# Substitutions in a nanobody against a Romboutsia DUF1659 protein

The target is a DUF1659 domain-containing protein from Romboutsia, and the sequence used may be just one domain of it.

Target sequence: MSVTEGKNPTSLRMKFDLGKDEITNKTKVKSKTYSNIKPEATSQAIYDVATALEGLQEFPVLEVVKIENTTLA

Its site combines a largely hydrophobic helical surface, running from Ala45 to Leu56, with strand residues Leu12 and Tyr34 and a loop that includes Asn36, Ile37 and Lys38. The binder is a 119-residue nanobody.

Starting nanobody: QVQLVESGGGLVQPGGSLRLSCAASGFTLSNYYNYWVRQAPGKGPEWLSHMKPRTGTTKYTDSVKGRFTISRDNAKNTLYLQMNSLKPDDTAVYYCVALYLYNYLALYWGQGTQVTVSS

Modelled complex:
Amino acid sequence: MSVTEGKNPTSLRMKFDLGKDEITNKTKVKSKTYSNIKPEATSQAIYDVATALEGLQEFPVLEVVKIENTTLA
Amino acid sequence: QVQLVESGGGLVQPGGSLRLSCAASGFTLSNYYNYWVRQAPGKGPEWLSHMKPRTGTTKYTDSVKGRFTISRDNAKNTLYLQMNSLKPDDTAVYYCVALYLYNYLALYWGQGTQVTVSS
């Protein structure tokens, strides 16, 4: 018996650099996740989206993550 | 089908001007973030300017601010980039990009138009 894969929508998670906390001197970060991306979207296409989104706001992007989701039955 | 088609590229001398056009079909540009992006040989893409959906608020990267102007003609569903005071460093392939960012995420690229600034 072989397993069946159901590919679900992909997500893009971005981590933003909010600068250092003036009191603790630790880097503050914020993450945002964008859902409902076609599962066949390439890593290059998703990175291009992340670059476009970076340009819409003031904080530098520290990390770009492609999150693939697959249901097994 | 969704399509973005750039035109207006060519060879121009330093100090010259060029206007690029990007004709969109299959979707309404004013519902999307619209961008101009360029890629010079051997370099990564540089995101030059964008226009927000509906309001048309614009932003520019420092390297082109004051020289380039992004605009949109909604009746023609066409995005423009007016490029003035061109420099050799502006030589690149220029792309039109549209981003939809509401109930789903979609990004479309044109095929690009070559701009060459050389004496």
């Amino acid at each position: 018996m072989s397993v069946t894969e159901g590919k679900n929508p992909t997500s893009l998670r971005m981590k933003f650099d909010l600068g250092k906390d003036e009191i603790t001197n630790k880097t503050k970060v914020k993450s945002k996740t964008y859902s409902n991306i076609k599962p066949e979207a390439t890593s290059q296409a998703i990175y291009d989206v992340a670059t476009a989104l970076e340009g819409l706001q003031e904080f530098p992007v520290l990390e770009v993550v492609k999150i693939e989701n697959t249901t097994l039955a | 089908q969704v399509q973005l088609v750039e035109s207006g590229g060519g060879l121009v001398q330093p100090g010259g001007s060029l206007r690029l056009s990007c004709a969109a079909s299959g979707f309404t540009l004013s519902n999307y973030y619209n961008y101009w992006v360029r890629q010079a040989p051997g370099k990564g893409p540089e995101w030059l300017s964008h226009m927000k959906p509906r309001t048309g608020t614009t932003k520019y990267t420092d390297s082109v601010k004051g020289r380039f102007t992004i605009s949109r003609d909604n009746a023609k569903n066409t995005l423009y980039l007016q490029m003035n005071s061109l420099k050799p460093d502006d030589t690149a392939v220029y792309y039109c990009v549209a981003l939809y960012l509401y109930n789903y995420l979609a990004l479309y690229w044109g095929q690009g138009t070559q701009v060459t600034v050389s004496s």

Numbering runs sequentially along each chain, without an antibody numbering scheme. Structures and outcomes alike are computed, not measured, with changes in binding reflecting how a prediction model scores each variant's interface. Every round alters the best design so far and is compared with it, and substituted residues always belong to the nanobody.

## Round 1: Leu107 to Val

Q: Leu107, in CDR3, rests against Asp48 and Val49 on the target's helix. What happens when it becomes valine?

A: The substitution is predicted to diminish binding, so the starting design stays. The variant cannot be placed on the target with confidence. Valine is shorter and branches nearer the backbone, so it may not reach the helix as leucine does.

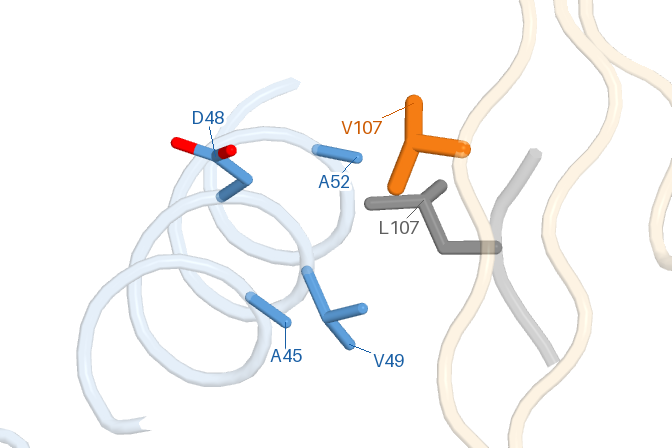
Leu107 to Val near target Ala45, Asp48, Val49 and Ala52, with the old side chain gray, the new one orange and target residues blue. Each close-up shows one of several predicted models, with close polar atoms joined by dashes; the text counts only contacts that most of the models share.

## Round 2: Tyr35 to Pro and Leu101 to Val

Q: Tyr35, in CDR1, touches target Ala52 and hydrogen-bonds to its backbone. Leu101, in CDR3, meets target Tyr34 and Leu53. How do proline and valine fare in their places?

A: The pair is superior by the score and is carried forward. Pro35 gives up the hydrogen bond and touches target Leu56, while Val101 keeps both of leucine's partners. The nanobody's framework Trp47 gains target Gly55 and Leu56, and its Leu107 gains target Ala52. Smaller side chains may let the helix settle closer, though neither substitution can be credited alone.

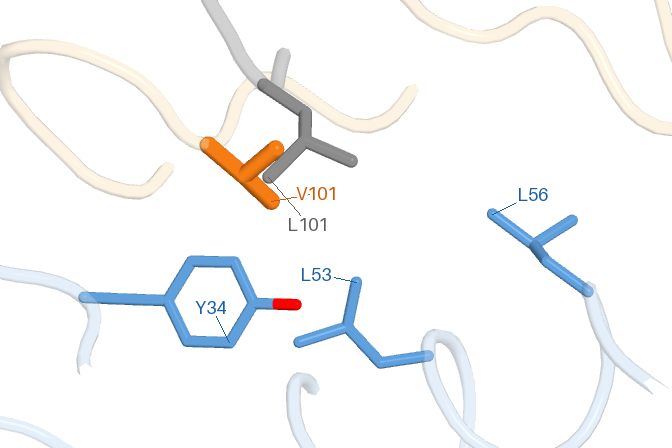
Leu101 to Val, with target Tyr34, Leu53 and Leu56.

## Round 3: Leu105 to Tyr

Q: Leu105, in CDR3, lies against target Ile37 and Val49. What does tyrosine do here?

A: It is predicted to be severely damaging and is dropped. No reliable binding arrangement emerges. A rigid ring with a polar tip is probably too large for the hydrophobic space between the target's loop and helix.

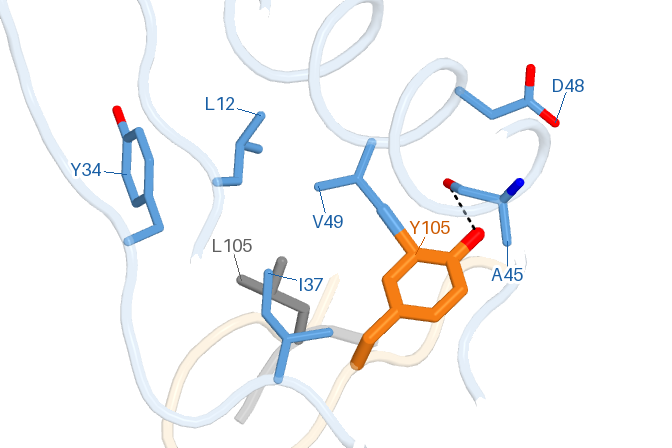
Leu105 to Tyr, with target Leu12, Tyr34, Ile37, Ala45, Asp48 and Val49.

## Round 4: Pro35 to Tyr and Thr58 to Pro

Q: Pro35 touches target Leu56, while Thr58, in CDR2, has no consistent partner. What follows from restoring tyrosine at 35 and placing proline at 58?

A: This variant is inferior by the score, so Pro35 and Thr58 remain. Tyr35 touches target Ala52 and Leu56 and recovers its hydrogen bond, while Pro58 makes no lasting contact. The nanobody's Trp47 trades target Gly55 and Leu56 for Thr51, and its Leu107 loses target Ala52. This reversal of the gains in round 2 suggests that tyrosine holds the helix away, although Pro58 could also contribute.

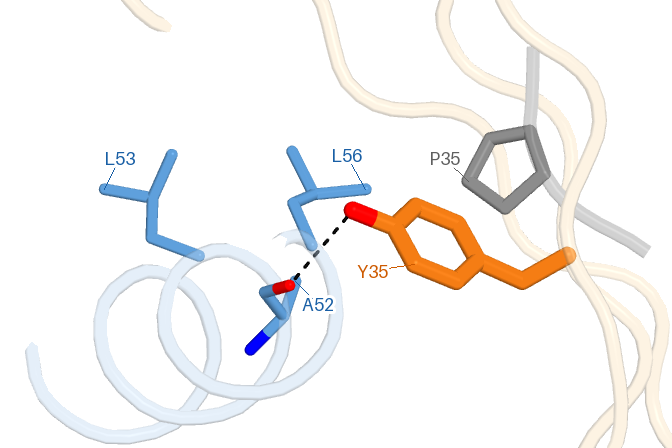
Pro35 to Tyr, with target Ala52, Leu53 and Leu56.

## Round 5: Leu99 to Ile and Asn103 to Asp

Q: In CDR3, Leu99 contacts target Val49, Ala52 and Leu53, and Asn103 only grazes target Asn36. How does the design respond to isoleucine and aspartate?

A: Together they are predicted to boost binding, giving a new best design so far. Ile99 lies against target Ala52 and Leu56, and the backbone of Asp103 hydrogen-bonds to that of target Lys38. The nanobody's Val101 adds target Val49, and its Leu105 adds target Ala45. CDR3 appears better seated, but the two contributions cannot be separated.

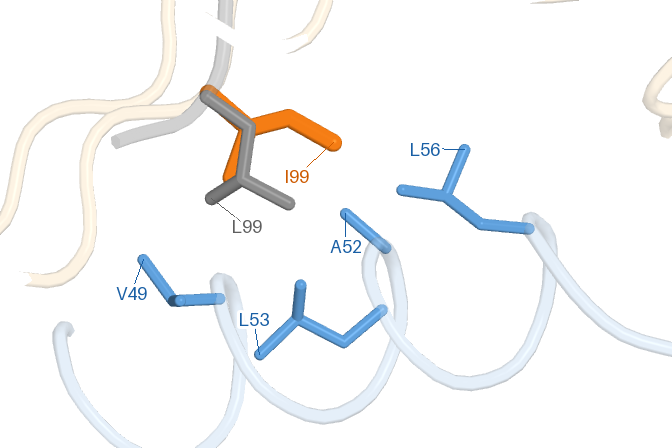
Leu99 to Ile, with target Val49, Ala52, Leu53 and Leu56.

## Round 6: Leu105 to Asp and Ala106 to Asp

Q: Leu105 now sits among target Ile37, Ala45, Ile46 and Val49, and Ala106 brushes that same valine. What if both become aspartate?

A: Predicted binding falls sharply, and the pair is discarded. The model finds no convincing complex. Burying carboxylates against hydrophobic residues costs them their water, and nearby target Asp48 may add repulsion.

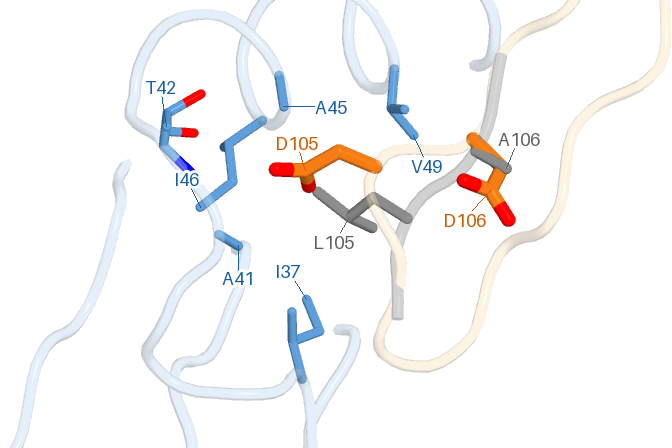
Leu105 to Asp and Ala106 to Asp, overlaid on the earlier design's pose, with target Ile37, Ala41, Thr42, Ala45, Ile46 and Val49.

## Round 7: Val97 to Leu

Q: Val97, at the base of CDR3, makes no regular contact with the target. What is the effect of leucine?

A: The score rates it inferior, and Val97 stays. Leucine has no consistent target partner either, so the contacts do not explain the loss.

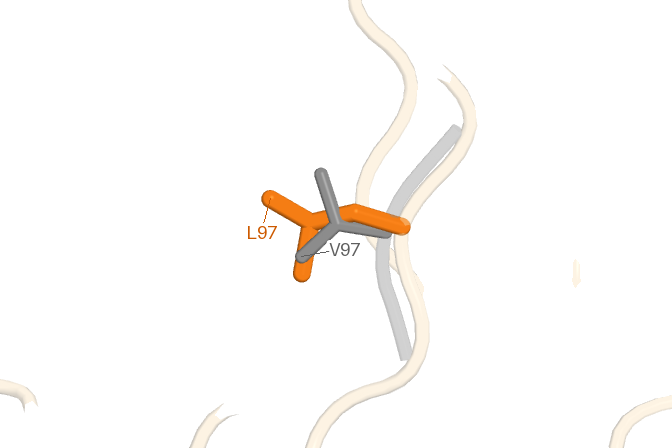
Val97 to Leu, with no target residue near enough to draw.

## Round 8: Pro35 to Arg and Ile99 to Pro

Q: Pro35 and Ile99 both touch target Leu56, and Ile99 also meets target Ala52. How do arginine at 35 and proline at 99 compare?

A: They are far inferior by the score, and neither is kept. The variant's placement is uncertain. Arginine brings a long, charged chain to a hydrophobic patch, while proline removes a backbone NH and may distort CDR3. Either could be responsible.

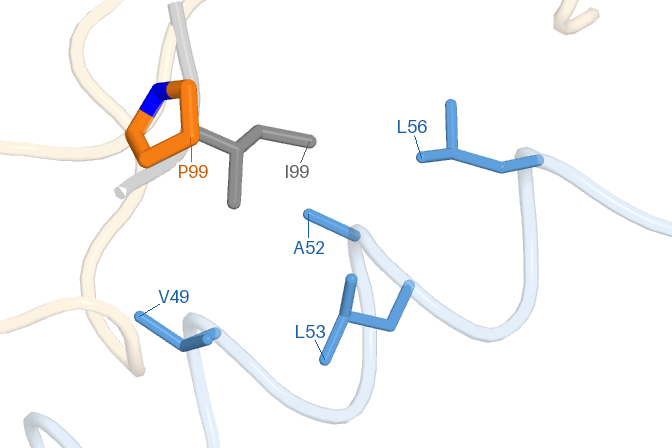
Ile99 to Pro, overlaid on the earlier design's pose, with target Val49, Ala52, Leu53 and Leu56.

## Round 9: Pro35 to Phe and Leu107 to His

Q: Pro35 rests on target Leu56, and Leu107 on target Asp48. What comes of phenylalanine and histidine at these positions?

A: The combination is predicted to diminish binding greatly and is set aside. It yields no dependable pose. Phenylalanine may crowd the helix, and the flat, polar histidine may be a poor match for leucine's place, but their effects are not isolated.

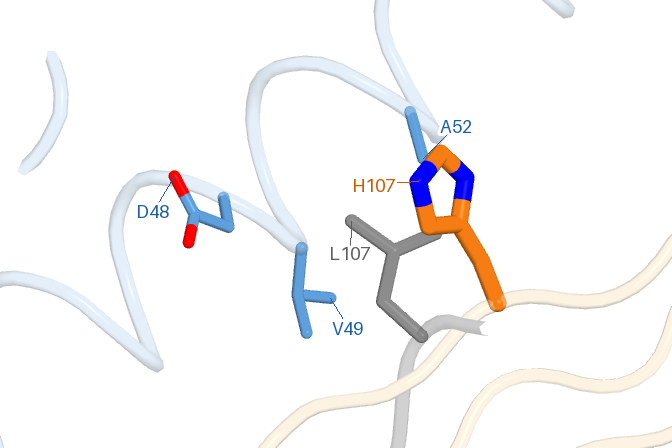
Leu107 to His, with target Asp48, Val49 and Ala52.

## Round 10: Leu105 to Val

Q: Leu105 is surrounded by target Ile37, Ala45, Ile46 and Val49. What happens with valine, one carbon smaller?

A: Valine is predicted to be advantageous and joins the best design so far. It retains all of leucine's partners, while the nanobody's Tyr33 and Ile99 both gain target Leu53. A compact hydrophobic side chain probably fills this pocket while letting the rest of the interface close up, which also fits the result with tyrosine.

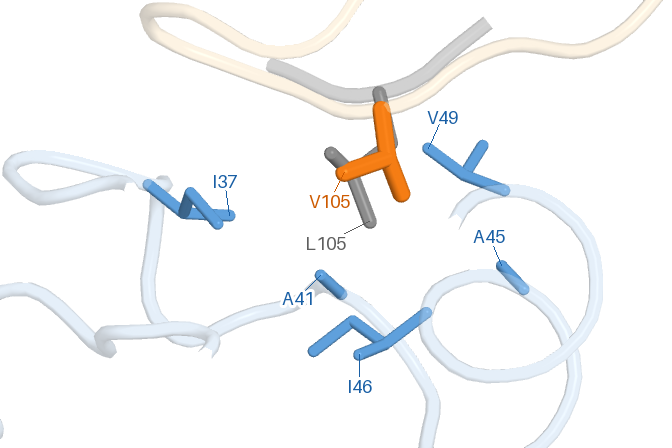
Leu105 to Val, with target Ile37, Ala41, Ala45, Ile46 and Val49.

## Round 11: Tyr102 to Met and Leu107 to Gly

Q: Tyr102, in CDR3, skims target Ser35, Asn36 and Ile37, while Leu107 contacts target Asp48 and Ala52. How do methionine and glycine perform?

A: The prediction is of heavy damage, so both are left behind. No trustworthy complex is modelled. Glycine removes the side chain that met the helix and loosens the backbone, a plausible cause, though losing the ring at 102 may matter too.

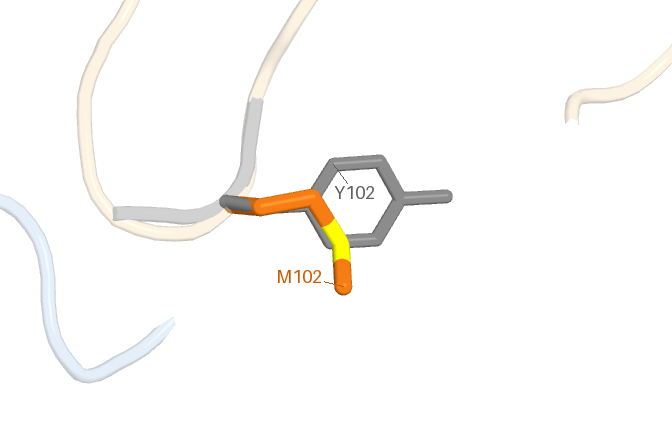
Tyr102 to Met, with no target residue near enough to draw.

## Round 12: Asp103 to Thr

Q: Asp103 forms a backbone-to-backbone hydrogen bond with target Lys38. What does threonine change?

A: It is predicted to be tolerated, scoring about the same, and Asp103 is retained. Thr103 makes the same bond. Because that bond uses only main-chain atoms, the negative charge appears dispensable despite the neighboring lysine.

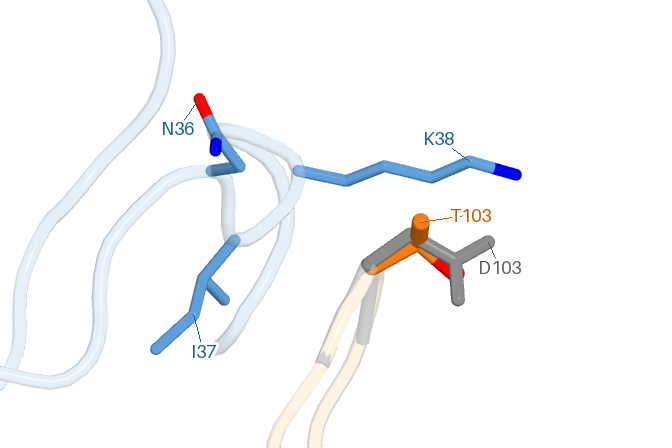
Asp103 to Thr, with target Asn36, Ile37 and Lys38.

## Round 13: Leu107 to Ala

Q: Leu107 spans target Asp48 and Ala52. What results from trimming it to alanine?

A: By the score, alanine is greatly inferior, and leucine stays. Ala107 touches target Asp48 and Val49 but misses Ala52, and the nanobody's Tyr33 loses target Leu53. Together with round 1, this suggests that the position needs leucine's length to cover the helix.

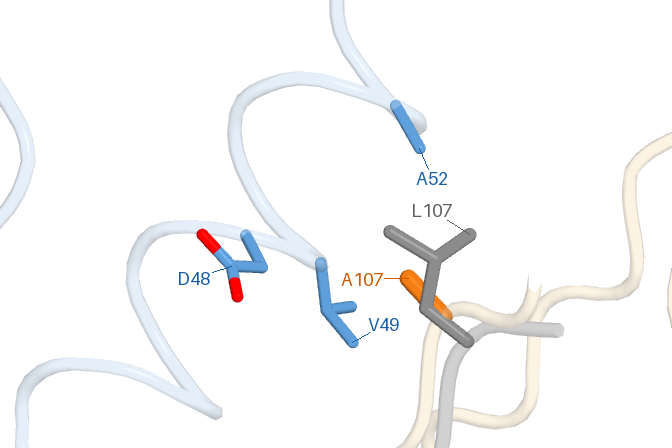
Leu107 to Ala, with target Asp48, Val49 and Ala52.

## Round 14: Tyr100 to Lys and Leu107 to Asp

Q: Tyr100, in CDR3, has glancing contact with target Val49, and Leu107 lies against target Asp48 and Ala52. What do lysine at 100 and aspartate at 107 bring?

A: A large loss of binding is predicted, and neither is adopted. The model cannot settle on a bound arrangement. Asp107 would replace hydrophobic contact with a negative charge facing target Asp48, a likely problem, although Lys100 may share the cost.

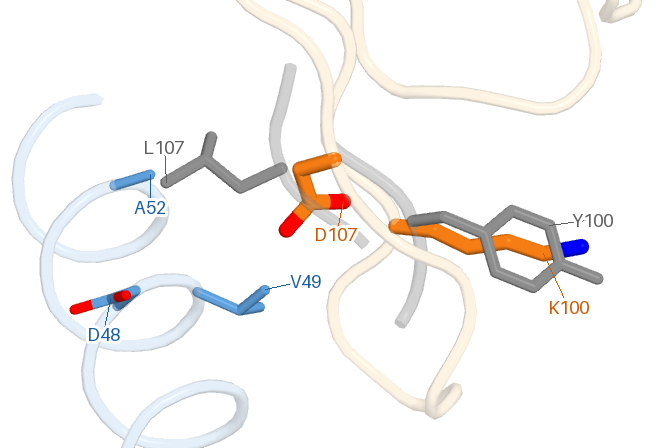
Leu107 to Asp and Tyr100 to Lys, overlaid on the earlier design's pose, with target Asp48, Val49 and Ala52.

## Round 15: Tyr33 to Arg and Val105 to Ala

Q: Tyr33, in CDR1, covers target Leu53 and Leu56, while Val105 meets target Ile37, Ala45, Ile46 and Val49. How does the design fare with arginine and alanine?

A: This pair is predicted to be highly damaging and goes no further. Arg33 keeps only target Leu53, Ala105 keeps only target Ile46, and the nanobody's Val101 loses target Leu53. Hydrophobic contact thins at both ends of the helix, so both substitutions may contribute.

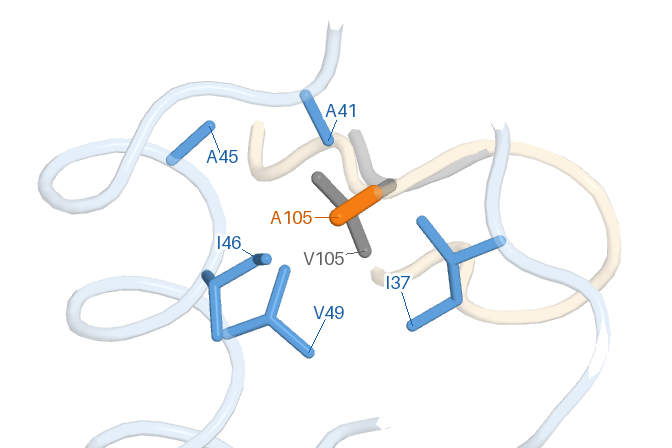
Val105 to Ala, with target Ile37, Ala41, Ala45, Ile46 and Val49.

## Round 16: Val101 to Phe and Asp103 to Tyr

Q: Val101 contacts target Tyr34, Val49 and Leu53, and Asp103 bonds to the backbone of target Lys38. What happens with phenylalanine and tyrosine there?

A: The variant is far inferior by the score and is not kept. Phe101 retains valine's partners, and Tyr103 even adds a backbone hydrogen bond to target Asn36. However, the nanobody's Tyr33 and Ile99 lose target Leu53, and its Val105 loses target Val49. One or both rings may wedge the surfaces apart.

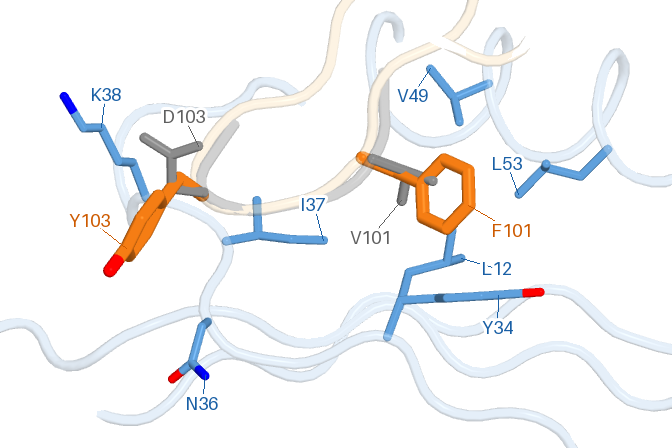
Val101 to Phe and Asp103 to Tyr, with target Leu12, Tyr34, Asn36, Ile37, Lys38, Val49 and Leu53.

## Round 17: Val105 to Leu and Ala106 to Pro

Q: Val105 nestles among target Ile37, Ala45, Ile46 and Val49, and Ala106 lightly touches the last of these. What follows from leucine at 105 and proline at 106?

A: They are predicted to diminish binding steeply, leaving the best design so far unchanged. No credible pose is found. The design from round 5 differs only in having Ala106 and is modelled in contact with the target, so proline probably causes that loss of pose by constraining the CDR3 backbone.

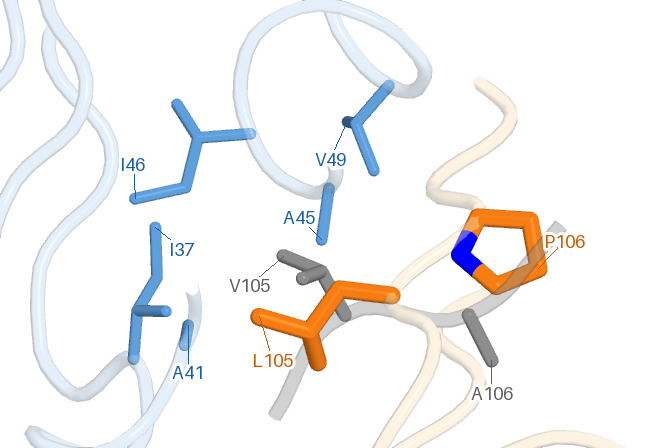
Val105 to Leu and Ala106 to Pro, with target Ile37, Ala41, Ala45, Ile46 and Val49.

## The final design

The best design overall comes from round 10 and carries Tyr35 to Pro, Leu99 to Ile, Leu101 to Val, Asn103 to Asp and Leu105 to Val. It is far superior to the start by the score, and its interface is predicted with confidence.

Final nanobody: QVQLVESGGGLVQPGGSLRLSCAASGFTLSNYYNPWVRQAPGKGPEWLSHMKPRTGTTKYTDSVKGRFTISRDNAKNTLYLQMNSLKPDDTAVYYCVAIYVYDYVALYWGQGTQVTVSS

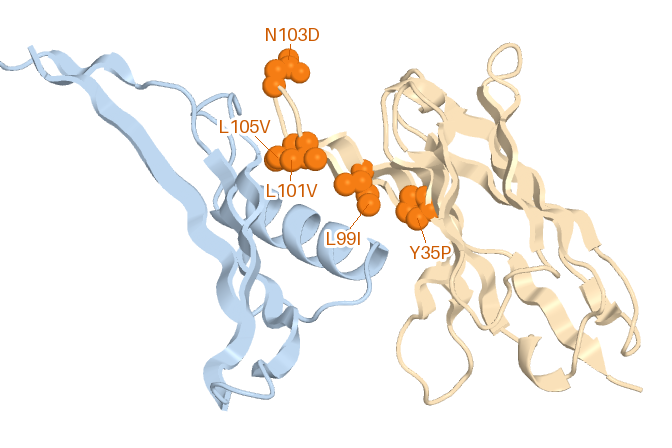
The whole final complex, with the target pale blue, the nanobody pale orange and side chains that differ from the start as orange spheres.

## What this target wants from a binder

The predictions favor a close hydrophobic fit along the target's helix. The clearest preferences are at nanobody position 105, where compact valine suits the pocket formed by target Ile37, Ala45, Ile46 and Val49, and at 107, where leucine's reach covers target Asp48 and Ala52.

The nanobody's Pro35, Ile99 and Val101, each favored as part of a pair, place modest nonpolar side chains against the target's Val49 to Leu56 stretch and its Tyr34. Nanobody Tyr33, Trp47 and His50 complete the cover around target Leu56, though the last two are never varied. Position 103 supplies a backbone bond to target Lys38 with either aspartate or threonine.

The predictions disfavor shortening 107, tyrosine at 105, leucine at 97 and proline at 106. With less certainty, since the evidence comes from pairs, they also argue against charges on the hydrophobic patch, alanine at 105, proline at 99 and aromatic rings at 35, 101 or 103. In these models, an extra hydrogen bond does not make up for lost packing along the helix.